How does a nanobody grip a surface made largely of loops, where greasy side chains and prolines mingle with charges of both signs? That is the problem posed by this site on a DUF1971 domain-containing protein from Alphaproteobacteria. All structures and binding outcomes here are in silico predictions, based on a model's assessment of the interface.

Target: MSDPDIQVSRAQPYRSTPIFDENSLPVALRERHDTKPGVWGLIRVLEGRLKLTILDPLYEAILEPDRPGVVIPQQPHFVTPIGAMKMQVDFYKEPPSTEP

Starting nanobody: QVQLVESGGGSVQAGGSLRLSCAASGRTSRIYLMAWFRQAPGKERENVAVILIGPGYTYYAESVKGRFTISRDNAKNTVYLQMNSLKPEDTAVYYCAADVKYSRPTGSPSGYKYWGQGTQVTVSS

In silico complex, binder last:
């Protein structure tokens, strides 16, 4: 498949976290962690701002409601709230769509 | 608002290697995708490789898999195309492209807002 846009139906997450805010976001997500083999993460910000740090190679981005983050299987990363925010992680066994 | 500058093109004999670079400047913080395209005389522009900025996930056209590698240096907002085992069929103008809109990765030229000027690659037999 040379053109990802012709992948037919939207991928569906097989699992999602609860919605977290800046107080309830677990310490484990604020520290270096990764997903299991074959598992992609789509980090969605519902309100506010969240910094995503990917560690190898080093990359930082500010996530917002119109800018989710993607992590690939086994990619070390962590997140840091920037003030008040709400977020949720969806897990996929294939590359997620970056469109809503 | 985003400028792309390619470098590294040139002439090489079949079987040789070249490395292209594409430096992005301007408002680069929202770039999601960078890609290489090529256009041979009389042909339509075709995708060669795509990289998802941040995670580093890559896609390749079937004709270049195993021979070409796209990679990035996020600190410099630069992507590279390492081209090995070059064939005369790889002769083309190579273009760097980028997109800042939140959209799915695509091999279609219409999916990219920003384009470089192109750099010529010529592979002689």

Numbering is sequential along each chain. Every mutant is made from, and compared with, the working design, meaning the best binder so far.

## G54S/Y57F/G107E

What happens when two glycines gain side chains and a CDR2 tyrosine loses its hydroxyl? Predicted binding is sharply reduced. Binder Y57 rests against target W40 and I72, while G54 and CDR3's G107 contribute little contact. The mutant cannot be placed reliably, leaving the culprit unclear.

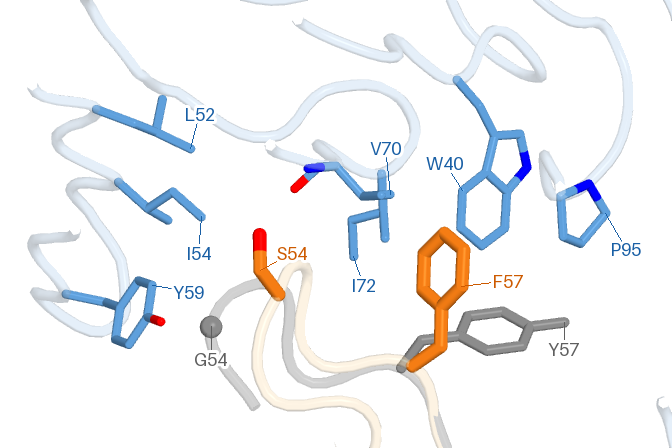
Y57F and G54S overlaid on the earlier pose, with old side chains gray, new ones orange, and target residues, including W40, Y59 and I72, blue. These views use one predicted model apiece and draw its polar contacts as dashes; some don't hold up in repeat predictions, and the text doesn't count them.

## I53V/T106A

What about trimming side chains in CDR2 and CDR3? Computed binding goes down. Binder I53 only grazes target Y59, as T106 does target D5. Such light contacts do not explain the loss, and the mutant's pose is uncertain.

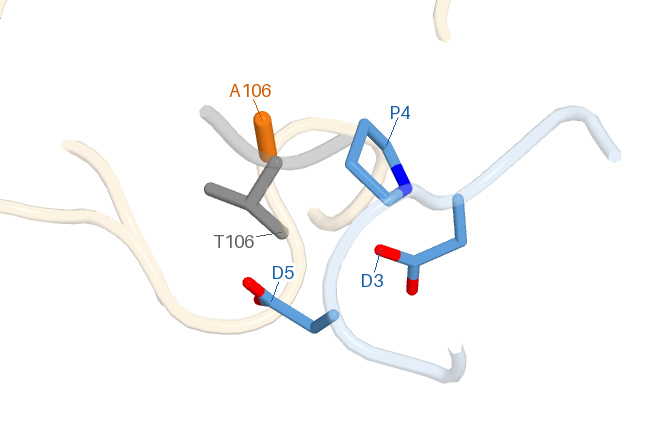
T106A overlaid on the earlier pose near target D3, P4 and D5.

## Y102F/S103T/T106M

Does a greasier CDR3 make a difference? Predicted binding is essentially unchanged, so the starting design stays. F102 keeps the tyrosine's contact with target T98 and adds S97, but position 103 loses its backbone hydrogen bond to T98, and M106 finds no lasting partner. The binder shifts, and its R30 gains a salt bridge to target E64. Gains and losses may cancel.

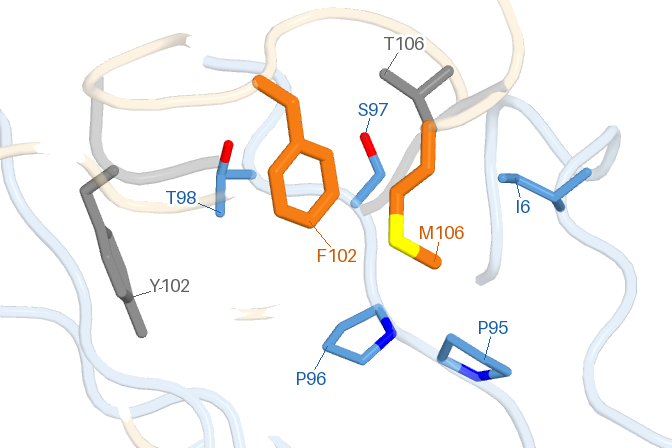
Y102F and T106M in the new pose, with target I6, S97 and T98.

## Y102W

How does a larger ring fare at CDR3 position 102? It is predicted to stabilize the complex, and Y102W joins the working design. Where tyrosine leans on target T98, tryptophan reaches W40, V70, P95 and P96 and makes backbone hydrogen bonds with T98. The broad indole probably covers this nonpolar patch better.

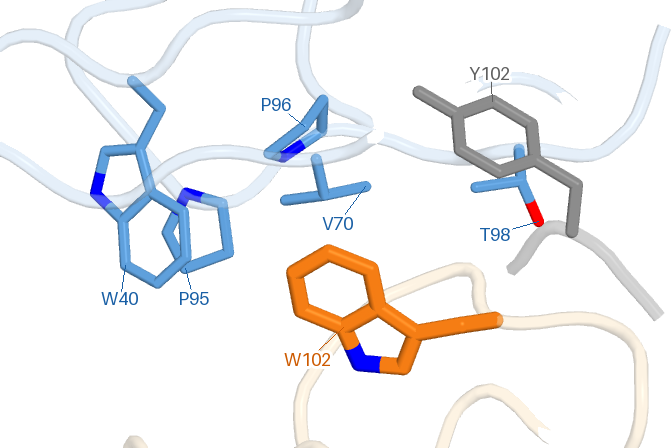
Y102W in the new pose among target W40, V70, P95, P96 and T98.

## S103R/R104G

Can the CDR3 arginine move one place earlier, leaving glycine behind? This mutant badly underperforms in silico. Binder S103 and R104 now only skim the target, around P95 and the N-terminal stretch, so their contacts hardly explain why no dependable pose emerges.

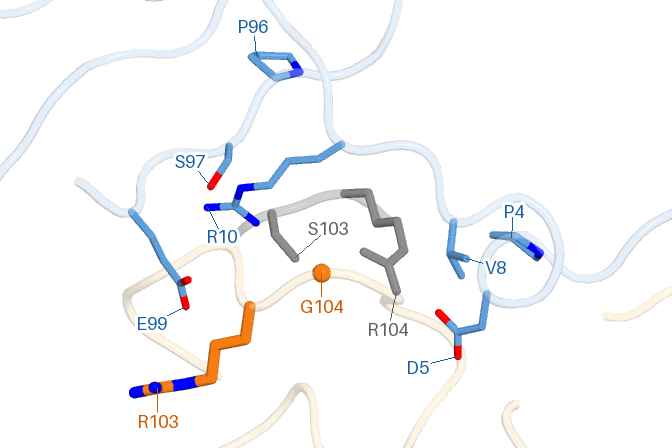
S103R and R104G overlaid on the earlier pose near target D5, R10 and P96.

## R30N/Y32N/R104L

What if CDR1 takes two asparagines and CDR3 a leucine? Computed binding falls steeply. Binder R30 forms salt bridges with target E64 and D66, while Y32 hydrogen-bonds to R67 and the P68 backbone. Asparagine may be too short for either job, but the new pose is unreliable and R104L could share the blame.

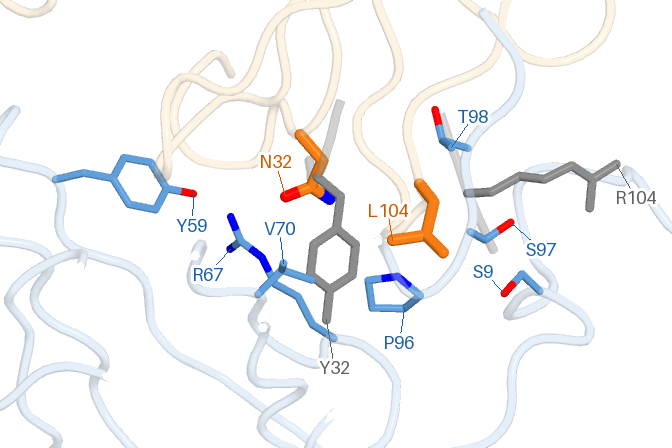
R104L and Y32N with target R67, V70, P96 and T98.

## Y32V/K101Y

Can CDR1 give up a tyrosine while CDR3 gains one? The pair is predicted to destabilize the complex severely. Valine lacks the ring and hydroxyl that Y32 offers target R67 and P68, and K101Y removes a positive charge beside target E99. With no trustworthy pose, either swap could be responsible.

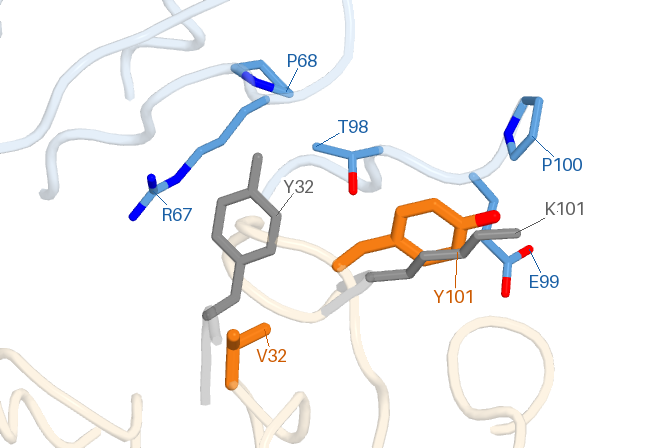
Y32V and K101Y with target R67, P68 and E99.

## R104G

What does this CDR3 swap do alone? Predicted binding is greatly reduced. The arginine merely brushes target D5, Q7, V8 and P95, yet without it the binder has no convincing placement. Lost charge or a floppier loop might matter more than direct contact.

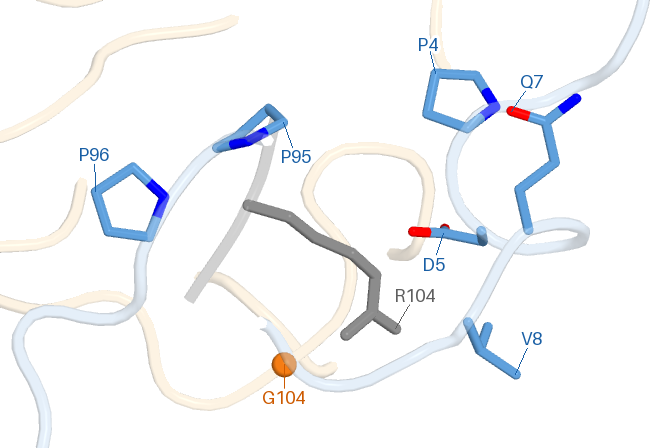
R104G overlaid on the earlier pose near target D5, Q7, V8 and P95.

## R30E/Y57G/S108E

How does the site respond to two glutamates and a glycine? Computed binding goes far down. R30E would put a negative charge by target E64 and D66, and Y57G removes the ring lying against W40 and I72. CDR3's S108 has no regular partner to lose. Repulsion and lost packing are both plausible, though the pose is unresolved.

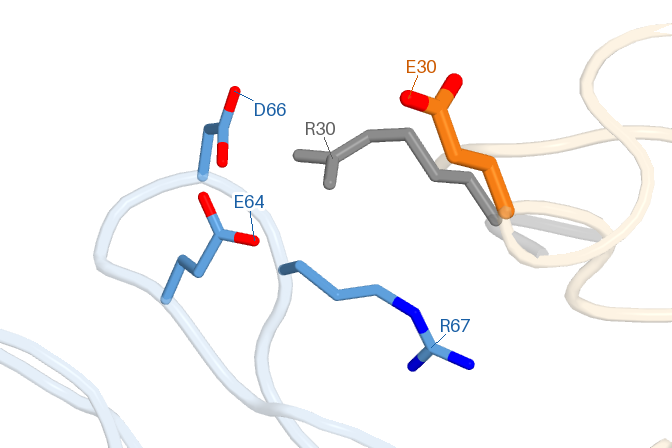
R30E overlaid on the earlier pose beside target E64, D66 and R67.

## D99S/S103R/R104G

What if S103R/R104G comes with a third CDR3 swap, D99S? The trio outperforms the working design in silico and is carried forward. R103 makes a backbone hydrogen bond to target S97, while G104 grazes P96 and S97. The pose moves, bringing binder P55 against target I54, binder Y59 against D5 and W102 against T98, as Y57 leaves I72.

Only D99S separates this mutant from the earlier pair, yet neither aspartate nor serine there holds a target contact. Its effect is presumably indirect, through loop shape or charge.

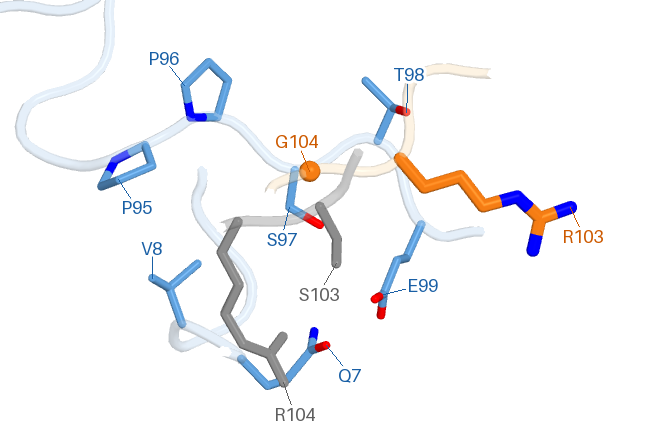
S103R and R104G with target P95, P96, S97 and T98.

## Y32F/Y57W/G107K

What comes of changing two aromatic rings and adding a CDR3 lysine? Predicted binding is reduced. F32 still lies against target R67 and P68 but loses both hydrogen bonds, a likely cost. W57 reaches only W40, as tyrosine does, and K107 lacks even glycine's faint contacts. Binder Y59 also leaves target D5.

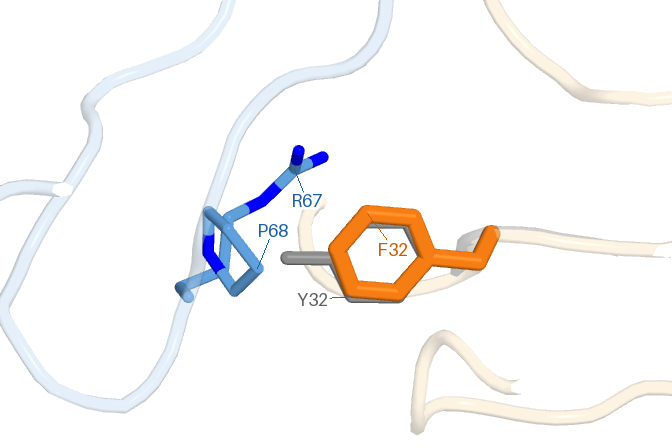
Y32F beside target R67 and P68.

## R30S/Y32L/Y57D

Can smaller side chains serve across CDR1 and CDR2? The mutant underperforms by a wide margin in silico. It gives up the arginine paired with target D66, the hydroxyl bonded to R67 and P68, and the ring against W40. No reliable pose remains, perhaps because several anchors go at once.

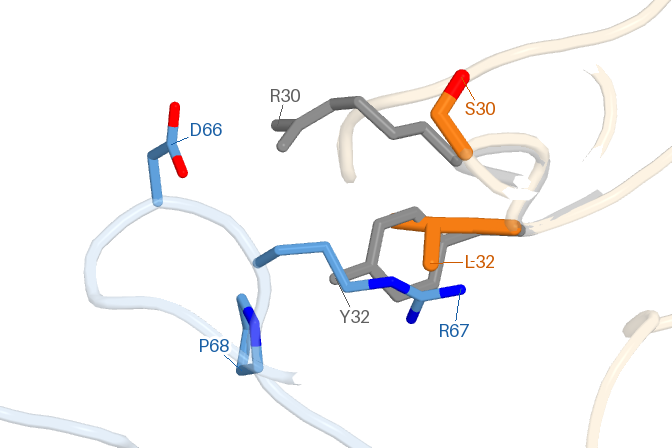
Y32L and R30S overlaid on the earlier pose near target D66, R67 and P68.

## Y32L

And Y32L by itself? Computed binding goes down, though less than with the triple swap. Leucine loses both hydrogen bonds and scarcely reaches target R67 and P68, while binder Y59 slips off D5. Hydrophobicity alone seems insufficient at position 32.

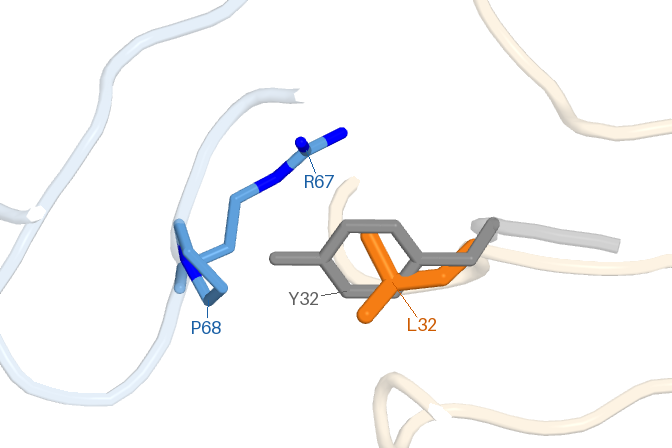
Y32L next to target R67 and P68.

## R30M/P105R

What if CDR1 loses an arginine and CDR3 gains one? These swaps are predicted to strongly destabilize the complex. M30 makes a backbone hydrogen bond to target R67 but cannot keep the D66 salt bridge. R105 trades proline's packing against target P95 for glancing contact with D3 and D5. The binder also shifts, parting its Y59 from D5.

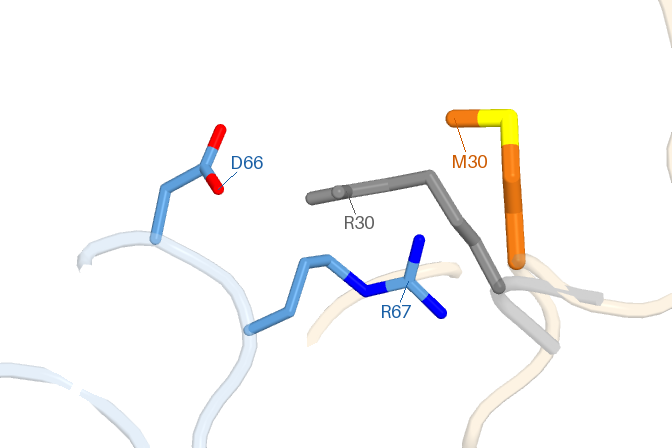
R30M beside target D66 and R67.

## S29T/P55G/T106I

How does one swap in each CDR play out? Predicted binding drops heavily. Binder P55 nestles against target I54 and I72 with a backbone hydrogen bond to Q75; S29 makes one to R67, and T106 skims I6. Losing proline's rigid ring is a reasonable suspect, but the swaps are inseparable and the pose doubtful.

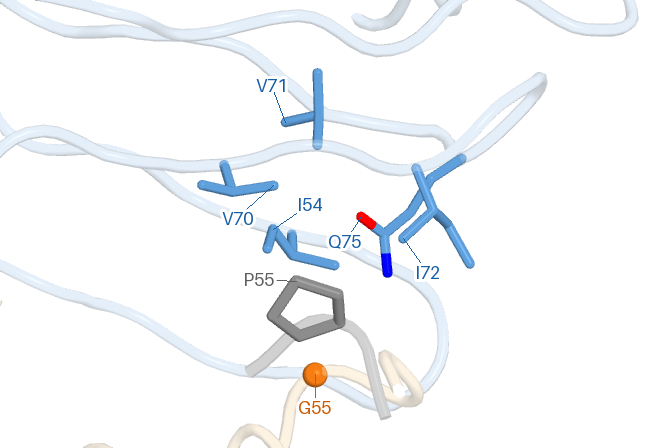
P55G with target I54, I72 and Q75.

## W102Y/G104R

What happens when CDR3 positions 102 and 104 regain their starting residues? Computed binding goes up, and both swaps enter the working design. Unlike glycine, R104 forms a salt bridge with target E94 and a hydrogen bond to the P95 backbone. Y102 keeps V70 and P96, exchanging tryptophan's T98 contacts for a hydrogen bond to the P96 backbone. The retained D99S/S103R may position these residues differently than at the start.

Elsewhere, binder Y59 leaves target D5, and R30 gains a backbone hydrogen bond to target R67 despite their like charges.

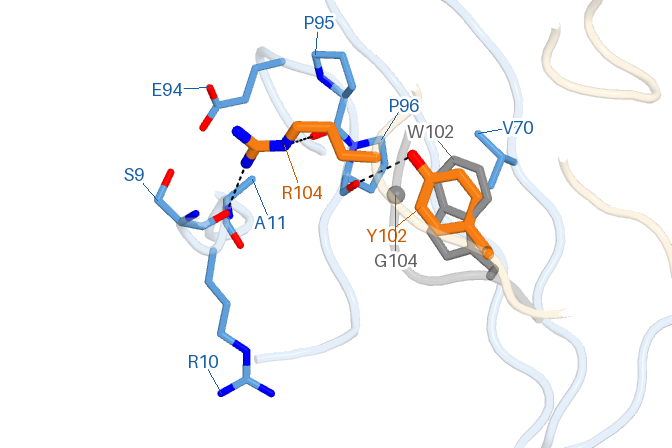
W102Y and G104R with target V70, E94, P95 and P96.

## R30Y/I31V/R104I

Can neutral residues replace two arginines, alongside a small CDR1 trim? Predicted binding is reduced. Y30 preserves the contacts with target R67, and position 31 stays marginal. I104 touches target S97 but forfeits the bonds to E94 and P95, the likeliest source of the loss.

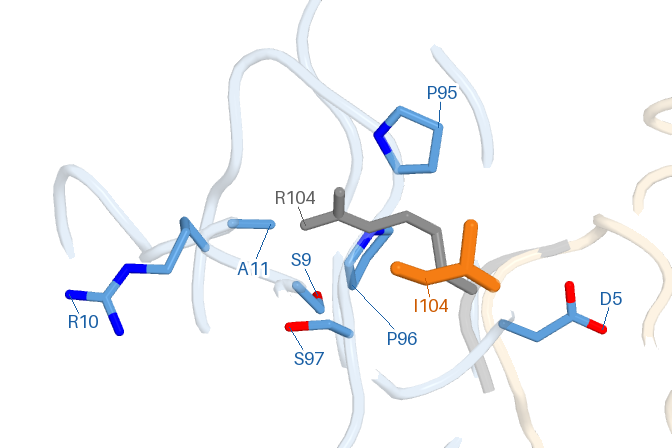
R104I with target P95, P96 and S97.

## What this target wants

The best design carries just D99S/S103R, since positions 102 and 104 have reverted. Its predicted binding is greatly improved over the start, and its interface is modelled with confidence.

Final nanobody: QVQLVESGGGSVQAGGSLRLSCAASGRTSRIYLMAWFRQAPGKERENVAVILIGPGYTYYAESVKGRFTISRDNAKNTVYLQMNSLKPEDTAVYYCAASVKYRRPTGSPSGYKYWGQGTQVTVSS

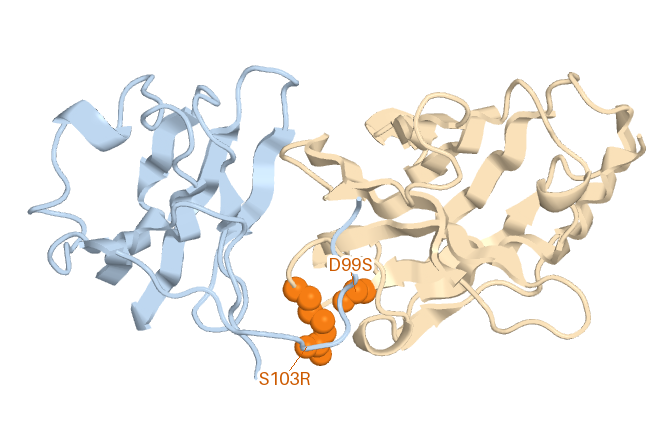
The final complex, with the target pale blue, the binder pale orange, and the D99S and S103R side chains as orange spheres.

In CDR1, the predictions favor tyrosine at 32, with its ring against target R67 and P68 and its hydroxyl available for hydrogen bonding. Arginine appears preferred at 30. In CDR2, L52 meets target V70, proline at 55 fits I54 and I72, and tyrosine at 57 covers W40. The evidence for 30, 55 and 57 comes only from combined swaps, and 52 is untested.

In CDR3, they favor an aromatic ring at 102 over target V70 and P96, and arginine at 104 reaching E94, together with S99 and R103. They discourage shrinking the aromatic anchors or adding acid near target E64 and D66. Swaps in this loop are best judged in context, because a residue with no lasting target contact can reverse the predicted effect of other changes.